# Minibinder variants against pimeloyl-ACP methyl ester carboxylesterase

The target was pimeloyl-ACP methyl ester carboxylesterase from Pseudomonadota.

Target sequence: MAFPYAVMFGDKVRRLALLDAGIPGVTLPDALPSAPGRAWRTWHFAFHGLPDLPEVLLAGKEREYLDWFLRRKAANPDTFTDADIDEYLRILKKDGGLRAGLAYYRAAHVSAQQNAELKQRGMLDLPLLTLGADQGSIADMATPLRAFFTDVKGRTISHCGHFIPEEQPRAVADELTAFFGSGEG

Starting binder: SHGFYDETIFIDLIDDDESDEEFFELLKEMKKLAKQSPVSTRVFVLRGNRIVEFDNLTDEIYFYER

Folding the sequences together gives this model.
């Protein structure tokens, strides 16, 4: 989404920040890493994209899948309480929520082509902060994004997994305040 | 927060003298654009002391002030 917002609203946007994002065709690897310890961080893009099978396999196991996923992608498994998981599960199961969420992943191939084509439109001048996590899903967002943005600052939050605002809220607030609110420059 | 998000974006808007009506129209267009995201996406829009949160999973929009 960083590209659509930068292109469509660039004259109204001052700065952007992006947190541990797998962007198809940009920051998200084209293939799963062969090492199991890295493959599991992004394999869900492939699994969720399969027609019908995720719905079949996850039926009746939604809580177990969600619990495993959240606790594995967080640096501290206790970041999410059982009450947090119950709330996320309620939303996931409401009114076809699982099918709607899976539809996004099924479109990822088209989005990768669209993102790659944006490179031909020239460089984007908006300052971009990429805020990664030392145990996050995307090891390096800044390098691939420098092919598209002229001003990219990469920062990494320590002791943090994929869910950066939930896991390290004070560190995130400090980084965002410095990036968005800096008059010290 | 209402779920799992693959992508979290913070957008800092130019803080000019635009009316609340112009701001709300901009927010509506930004939320509409989020529906094109290929992944679960949460967006925070900042303008001055205002913070707006929305995603591409629900129709909900949350407003905060600093």
């Amino acid at each position: 989404m960083a590209f659509p917002y930068a292109v469509m609203f660039g004259d109204k946007v001052r700065r952007l920040a992006l947190l541990d994002a797998g962007i198809p065709g940009v920051t998200l690897p084209d293939a799963l890493p062969s090492a199991p310890g890295r493959a599991w961080r992004t394999w869900h893009f492939a699994f969720h994209g399969l027609p019908d099978l995720p719905e079949v396999l996850l039926a009746g196991k939604e809580r177990e899948y969600l619990d495993w996923f959240l606790r594995r992608k967080a640096a501290n498994p206790d970041t999410f309480t059982d009450a947090d998981i119950d709330e996320y599960l309620r939303i996931l199961k409401k009114d076809g929520g699982l099918r709607a969420g899976l539809a996004y992943y099924r479109a990822a191939h088209v989005s990768a082509q669209q993102n790659a084509e944006l490179k031909q439109r020239g460089m984007l001048d908006l300052p971009l902060l990429t805020l990664g996590a030392d145990q996050g899903s995307i090891a390096d967002m800044a390098t691939p994004l420098r092919a598209f943005f002229t001003d990219v600052k990469g920062r990494t939050i320590s002791h943090c997994g994929h869910f950066i605002p939930e896991e390290q809220p004070r560190a995130v607030a400090d980084e965002l305040t410095a990036f968005f609110g800096s008059g010290e420059g | 927060s209402h779920g799992f998000y693959d992508e979290t974006i913070f957008i800092d808007l130019i803080d000019d003298d635009e009316s609340d009506e112009e701001f709300f129209e901009l927010l509506k267009e930004m939320k509409k654009l989020a529906k094109q995201s290929p992944v679960s996406t949460r967006v925070f829009v900042l303008r001055g002391n205002r913070i707006v949160e929305f995603d591409n999973l629900t129709d909900e929009i949350y407003f905060y002030e600093r």

All structures and binding effects described here were computed, not measured.

1. Variant p.Leu33Phe/p.Pro38Ala: no predicted change in binding from the parent sequence, which was kept. In the binder's helix, Phe33 retained leucine's contacts with target Pro4, Tyr5, Met8 and Phe9 but lost Met1. Loop residue 38 exchanged contact with target Ser111 for a backbone hydrogen bond to Tyr105. Gains and losses may have cancelled.

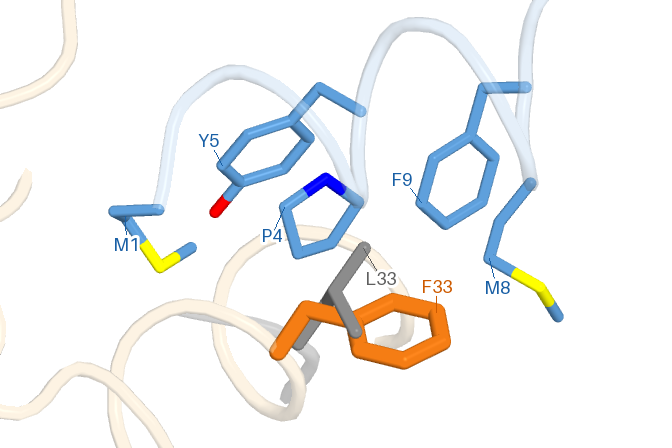
Change p.Leu33Phe, with the old side chain gray, the new one orange, and target Met1, Pro4, Tyr5, Met8 and Phe9 blue. Here and below, any dashes link polar atoms that lie close in one sampled model; some don't hold up in repeat predictions, and the text doesn't count them.

2. Variant p.Asp12Ile/p.Val39Met was predicted to lower affinity and was dropped. In the binder's first strand, Asp12 had paired with the backbone of target Arg14 and Arg15 and formed a salt bridge to Arg14. The uncharged isoleucine lay against target Tyr5, Val13 and Leu16 instead. Loop residue 39 moved from target Phe45 and Tyr105 to Pro24 and Tyr104, and the whole binder shifted. Either change could have been responsible.

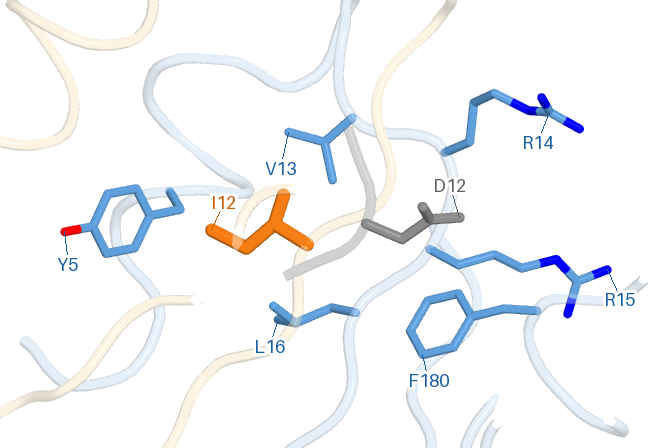
Change p.Asp12Ile with target Tyr5, Val13, Arg14, Arg15 and Leu16.

3. The main point about p.Phe10Tyr/p.Ser40Pro was that it strengthened the modelled interaction, and it became the parent sequence. Strand residue Tyr10 kept the backbone bond to target Ala17 and the packing against Leu19, Leu176 and Phe180. Pro40 rested against target Tyr105, which serine had only grazed, and may have stiffened its loop. This variant alone could not apportion the gain.

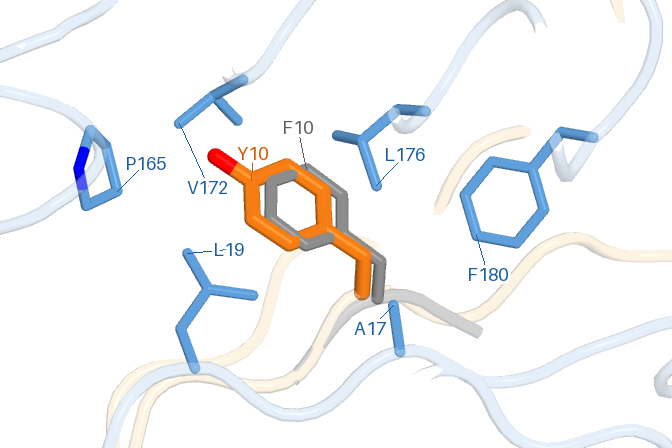
Change p.Phe10Tyr with target Ala17, Leu19, Leu176 and Phe180.

4. With p.Glu7Asn/p.Glu18Pro, the design was expected to bind worse, and neither change was kept. Strand residue Glu7 had hydrogen-bonded to the backbone of target Met1 and contacted Met1, Leu18 and Ala21; the shorter asparagine reached only Ala21. Proline at loop position 18 removed a salt bridge to target Lys12. Both polar losses plausibly contributed.

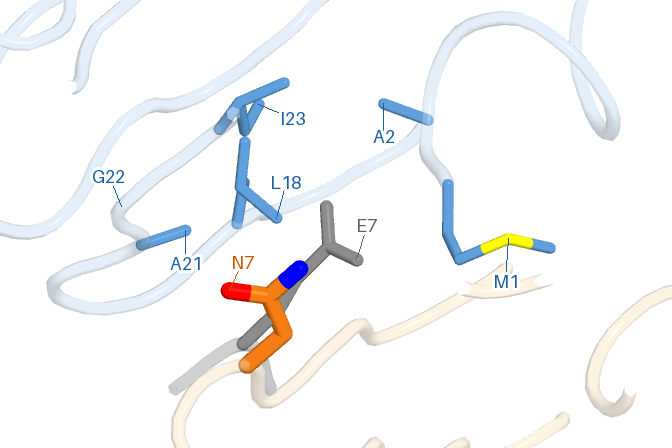
Change p.Glu7Asn with target Met1, Leu18 and Ala21.

5. Variant p.Ser1Gly/p.Lys35Leu: computed binding about level with the parent sequence, which stayed. The binder's first residue only skimmed target Tyr88 before and after, as helix residue 35 did target Tyr104. Neither seemed engaged enough to matter, although binder Leu57 lost its contact with target Tyr104.

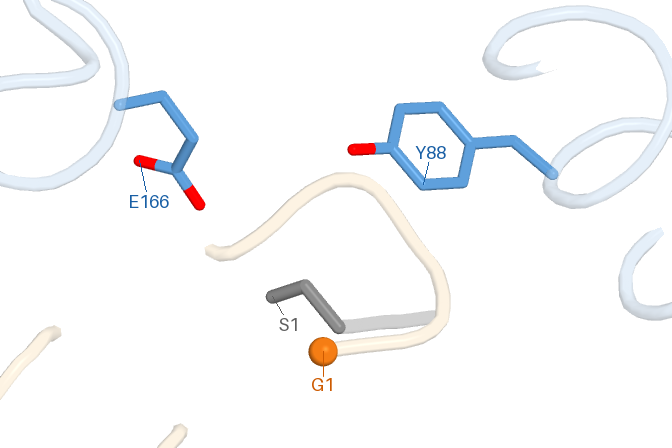
Change p.Ser1Gly with target Tyr88 and Glu166.

6. Variant p.Leu57Ile was predicted to preserve affinity and was not adopted. This loop leucine had leaned on target Tyr104, whereas isoleucine merely brushed Gly97. The contact between the leucine and the aromatic ring therefore appeared dispensable.

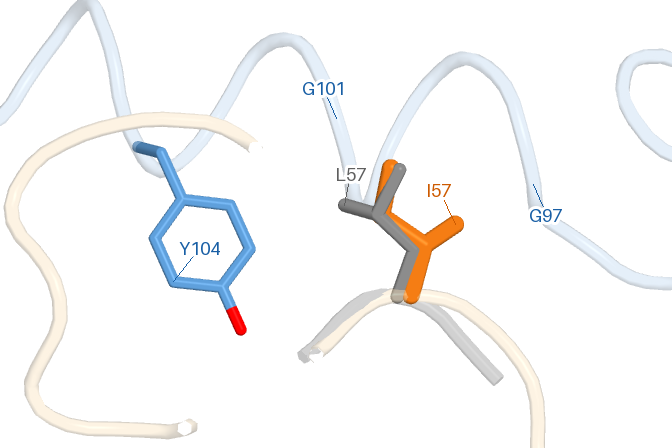
Change p.Leu57Ile with target Gly97, Gly101 and Tyr104.

7. The finding for p.Tyr10Phe was that it weakened the modelled interaction, so Tyr10 stayed. This reversion removed only a hydroxyl and left binder Pro40 in place, showing that the tyrosine itself contributed. Both residues bonded to the backbone of target Ala17 and lay against Leu19, Leu176 and Phe180, so the contacts did not explain the difference.

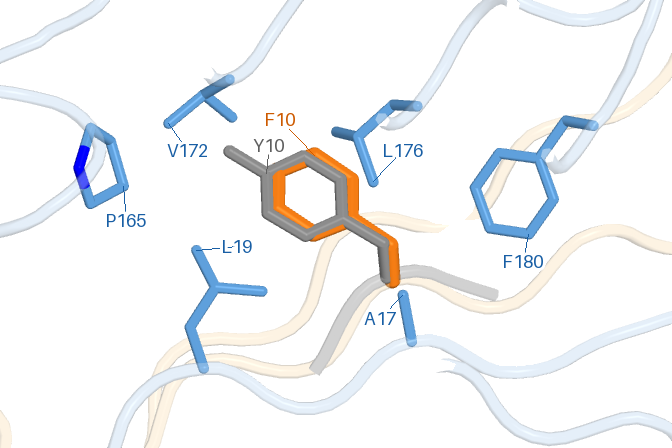
Change p.Tyr10Phe with target Ala17, Leu19, Leu176 and Phe180.

8. With p.Asp12Gly/p.Asn56Trp, predicted binding was far worse, and the variant was discarded. Gly12 lost the backbone pairing with target Arg14 and Arg15 and the salt bridge to Arg14. Loop residue Trp56 still touched target Tyr104 but lost asparagine's backbone hydrogen bond to it, and the binder changed position. Flexible glycine may have frayed the strand, though its effect was not isolated.

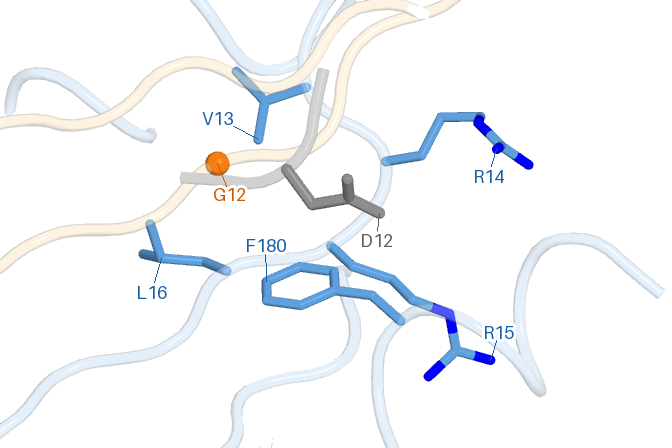
Change p.Asp12Gly with target Val13, Arg14, Arg15 and Leu16.

9. Variant p.Ser37Met: a predicted improvement on the parent sequence, which it replaced. In the loop after the binder's helix, serine had contacted only target Met1, while methionine reached Pro4 and Tyr5 as well. Its long, nonpolar side chain probably covered this hydrophobic patch better. Elsewhere, hydrogen bonds formed from the binder's Ala34 backbone to target Tyr5 and from binder Asn56 to target Tyr104, while binder Thr41 lost contact with target Met1.

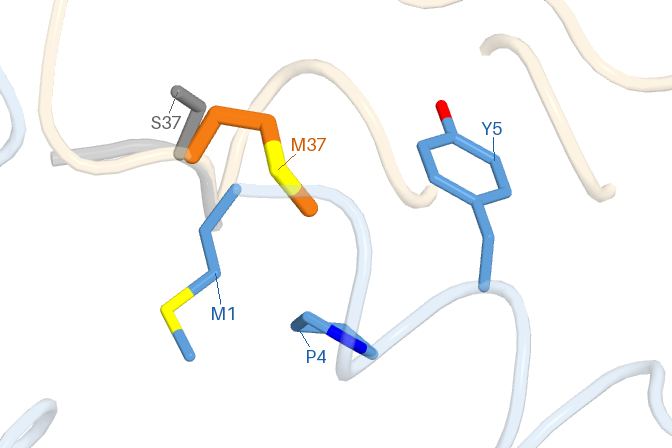
Change p.Ser37Met with target Met1, Pro4 and Tyr5.

10. Variant p.Ala34Phe was computed to lower affinity sharply and was rejected. The backbone of helix residue Ala34 had hydrogen-bonded to target Tyr5; phenylalanine lost that bond and met target Met8 instead. Binder Glu7 also lost its hold on target Met1. The ring was probably too bulky for a place where the two helices approached closely.

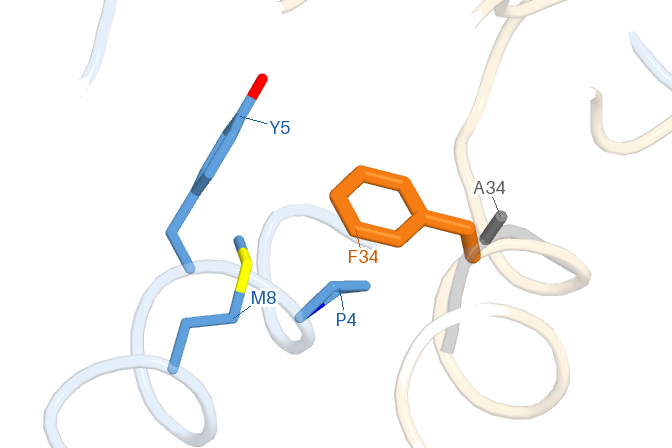
Change p.Ala34Phe with target Pro4, Tyr5 and Met8.

11. The main point about p.Tyr10Met/p.Met37Ile was that it weakened the predicted interaction, leaving the parent sequence in place. Met10 kept the backbone bond to target Ala17 and contact with Leu19 and Leu176, but lost Phe180. The shorter, branched Ile37 touched target Met1 and Tyr5 but not Pro4. Poorer hydrophobic coverage at either site could have accounted for the decline.

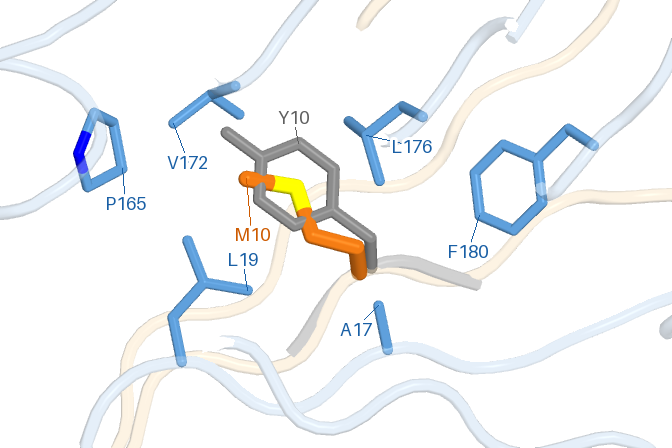
Change p.Tyr10Met with target Ala17, Leu19, Leu176 and Phe180.

12. With p.Ile14Met, the design was expected to bind about the same, and Ile14 was retained. Just past the first strand, both residues bonded to the backbone of target Lys12 and contacted Lys12 and Arg14. Methionine picked up target Val13 as binder Leu13 let go of it, which suggested an even trade.

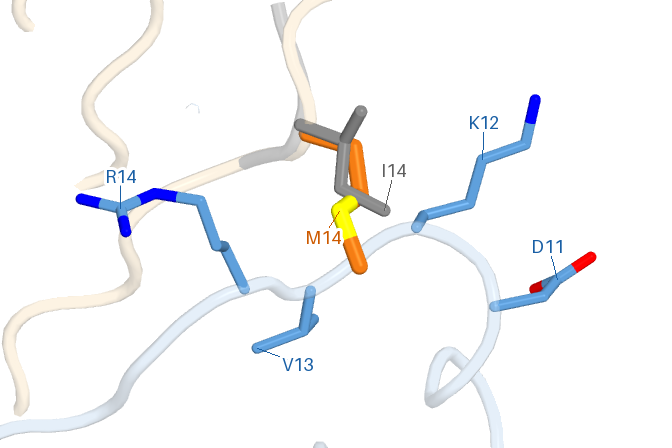
Change p.Ile14Met with target Lys12, Val13 and Arg14.

13. Variant p.Glu29Gln/p.Val39Phe: essentially no predicted change from the parent sequence, which was kept. Helix residue 29 lay against target Phe9 with or without its charge. Phe39 added target Leu28, Tyr105 and Ala108 to valine's contacts with Pro24 and Phe45. However, binder Phe4 lost target His44 and His162, possibly offsetting the extra packing.

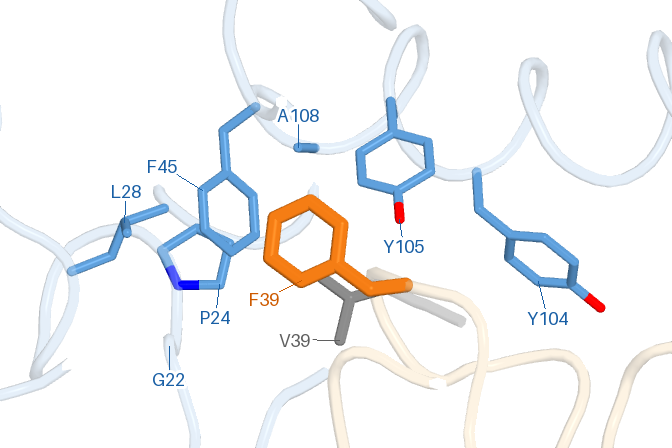
Change p.Val39Phe with target Pro24, Leu28, Phe45, Tyr105 and Ala108.

14. Variant p.Met30Phe/p.Ala34Leu was modelled as affinity-lowering and was dropped. Phe30 reproduced methionine's contacts with target Tyr5 and Phe9, but Leu34 lost the backbone bond to that tyrosine and scarcely reached it. Binder Ile9 and Val43 also came away from target Tyr5. As with p.Ala34Phe, added bulk on this helix face seemed to disturb the fit, though either change could have contributed here.

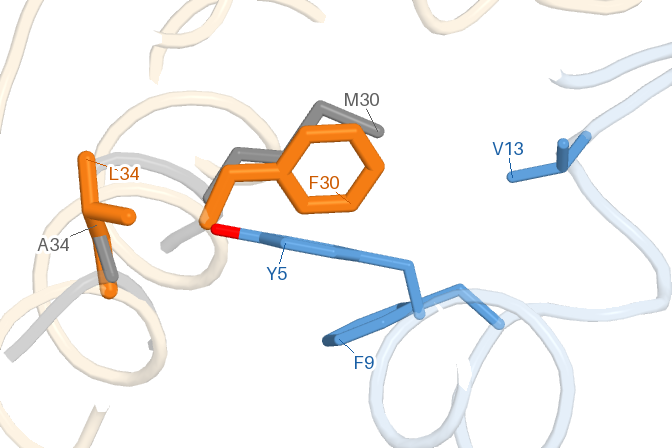
Changes p.Met30Phe/p.Ala34Leu with target Tyr5, Phe9 and Val13.

15. The finding for p.Asp6Gly was that it weakened the computed interaction, so Asp6 stayed. From the loop before the first strand, aspartate had hydrogen-bonded to target His44 and Tyr105 and nestled against both and Phe45. Glycine made only glancing contacts nearby. The carboxylate, a good hydrogen-bond acceptor, probably anchored this loop.

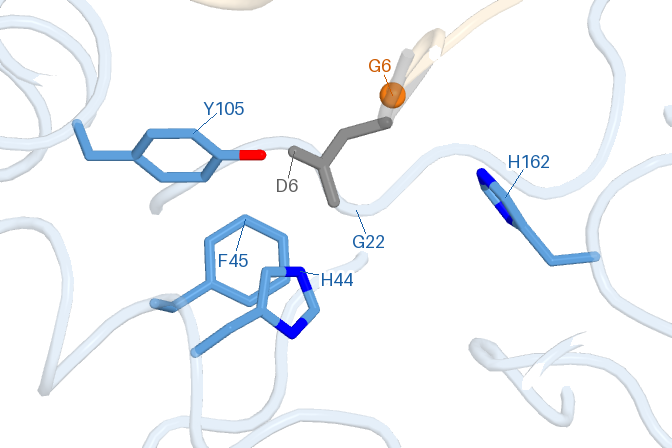
Change p.Asp6Gly with target His44, Phe45 and Tyr105.

16. With p.Asp6Val/p.Leu57Ile, predicted binding was worse, and the pair was set aside. Val6 contacted target Gly22, Phe45 and Tyr105 but could not replace aspartate's hydrogen bonds. Ile57 again lost target Tyr104. Because p.Leu57Ile alone had been neutral in an earlier parent sequence, position 6 was the likelier cause, suggesting that nonpolar packing there was not enough.

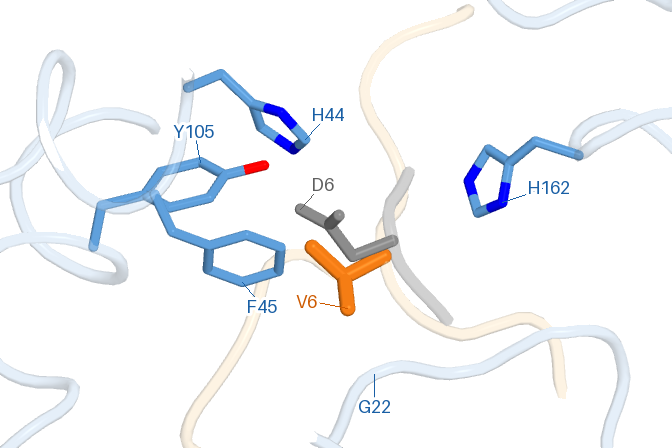
Change p.Asp6Val with target Gly22, His44, Phe45 and Tyr105.

17. Variant p.Glu7Gln/p.Tyr10Phe: a predicted regression from the parent sequence, and not carried forward. Gln7 still touched target Leu18 and Ala21 but, like asparagine earlier, lost the hydrogen bond and packing with Met1. Phe10 kept tyrosine's contacts. Since p.Tyr10Phe had already been unfavorable alone, the cost of the glutamine remained uncertain.

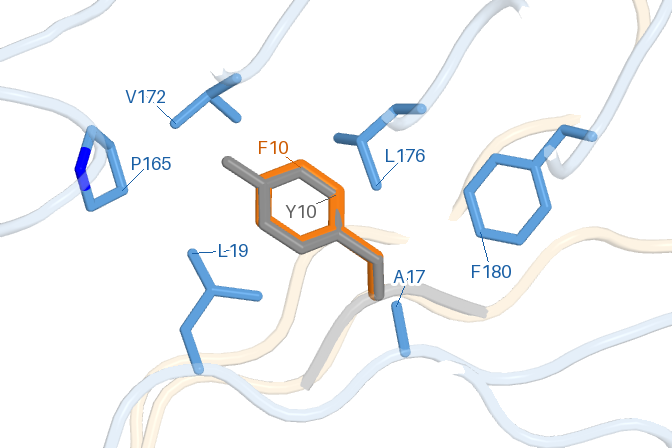
Change p.Tyr10Phe with target Ala17, Leu19, Leu176 and Phe180.

18. Variant p.Pro40Val was predicted to lower affinity greatly and was rejected. Proline had rested against target Tyr104 and Tyr105, whereas valine only grazed Met1. The binder settled differently, with its Phe4 leaving target His44 and Lys73. Serine had supported the original placement, so valine's branched shape may have been a problem beyond the loss of proline's ring.

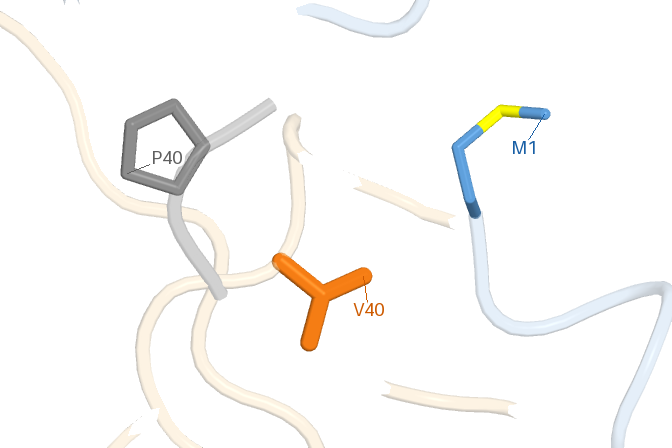
Change p.Pro40Val with target Met1, the old binder superimposed on the new pose.

The best design overall was variant 9, carrying p.Phe10Tyr/p.Ser37Met/p.Ser40Pro relative to the start. It was predicted to bind far better than the starting binder, and its interface was modelled with confidence.

Final binder: SHGFYDETIYIDLIDDDESDEEFFELLKEMKKLAKQMPVPTRVFVLRGNRIVEFDNLTDEIYFYER

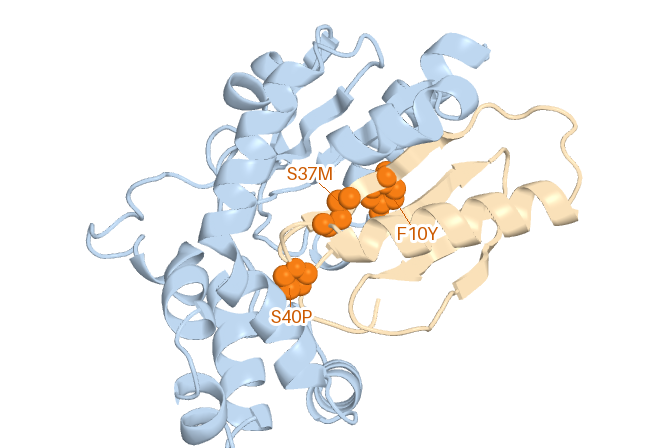
The final complex, with the target pale blue, the binder pale orange and side chains that differ from the start as orange spheres.

Overall, the predictions favored a binder whose residues 8, 10, 12 and 14 paired with the target backbone between Lys12 and Leu19. Position 10 preferred tyrosine to phenylalanine beside target Leu19, Leu176 and Phe180. Position 6 favored aspartate, hydrogen-bonded to target His44 and Tyr105. Acidic residues also appeared useful at position 7, facing target Met1, and position 12, facing target Arg14, although both were only altered alongside other changes.

Against the target's N-terminal helix, the models favored a nonpolar binder face with a small alanine at 34 and a long methionine at 37. Against target Tyr104 and Tyr105, they favored proline at 40. The changes tried at binder positions 1, 14, 29, 33, 35, 38 and 57, and phenylalanine at 39, brought no predicted gain. The predictions argued against adding bulk at 34, placing valine at 40, or removing the carboxylate at 6 and probably at 12.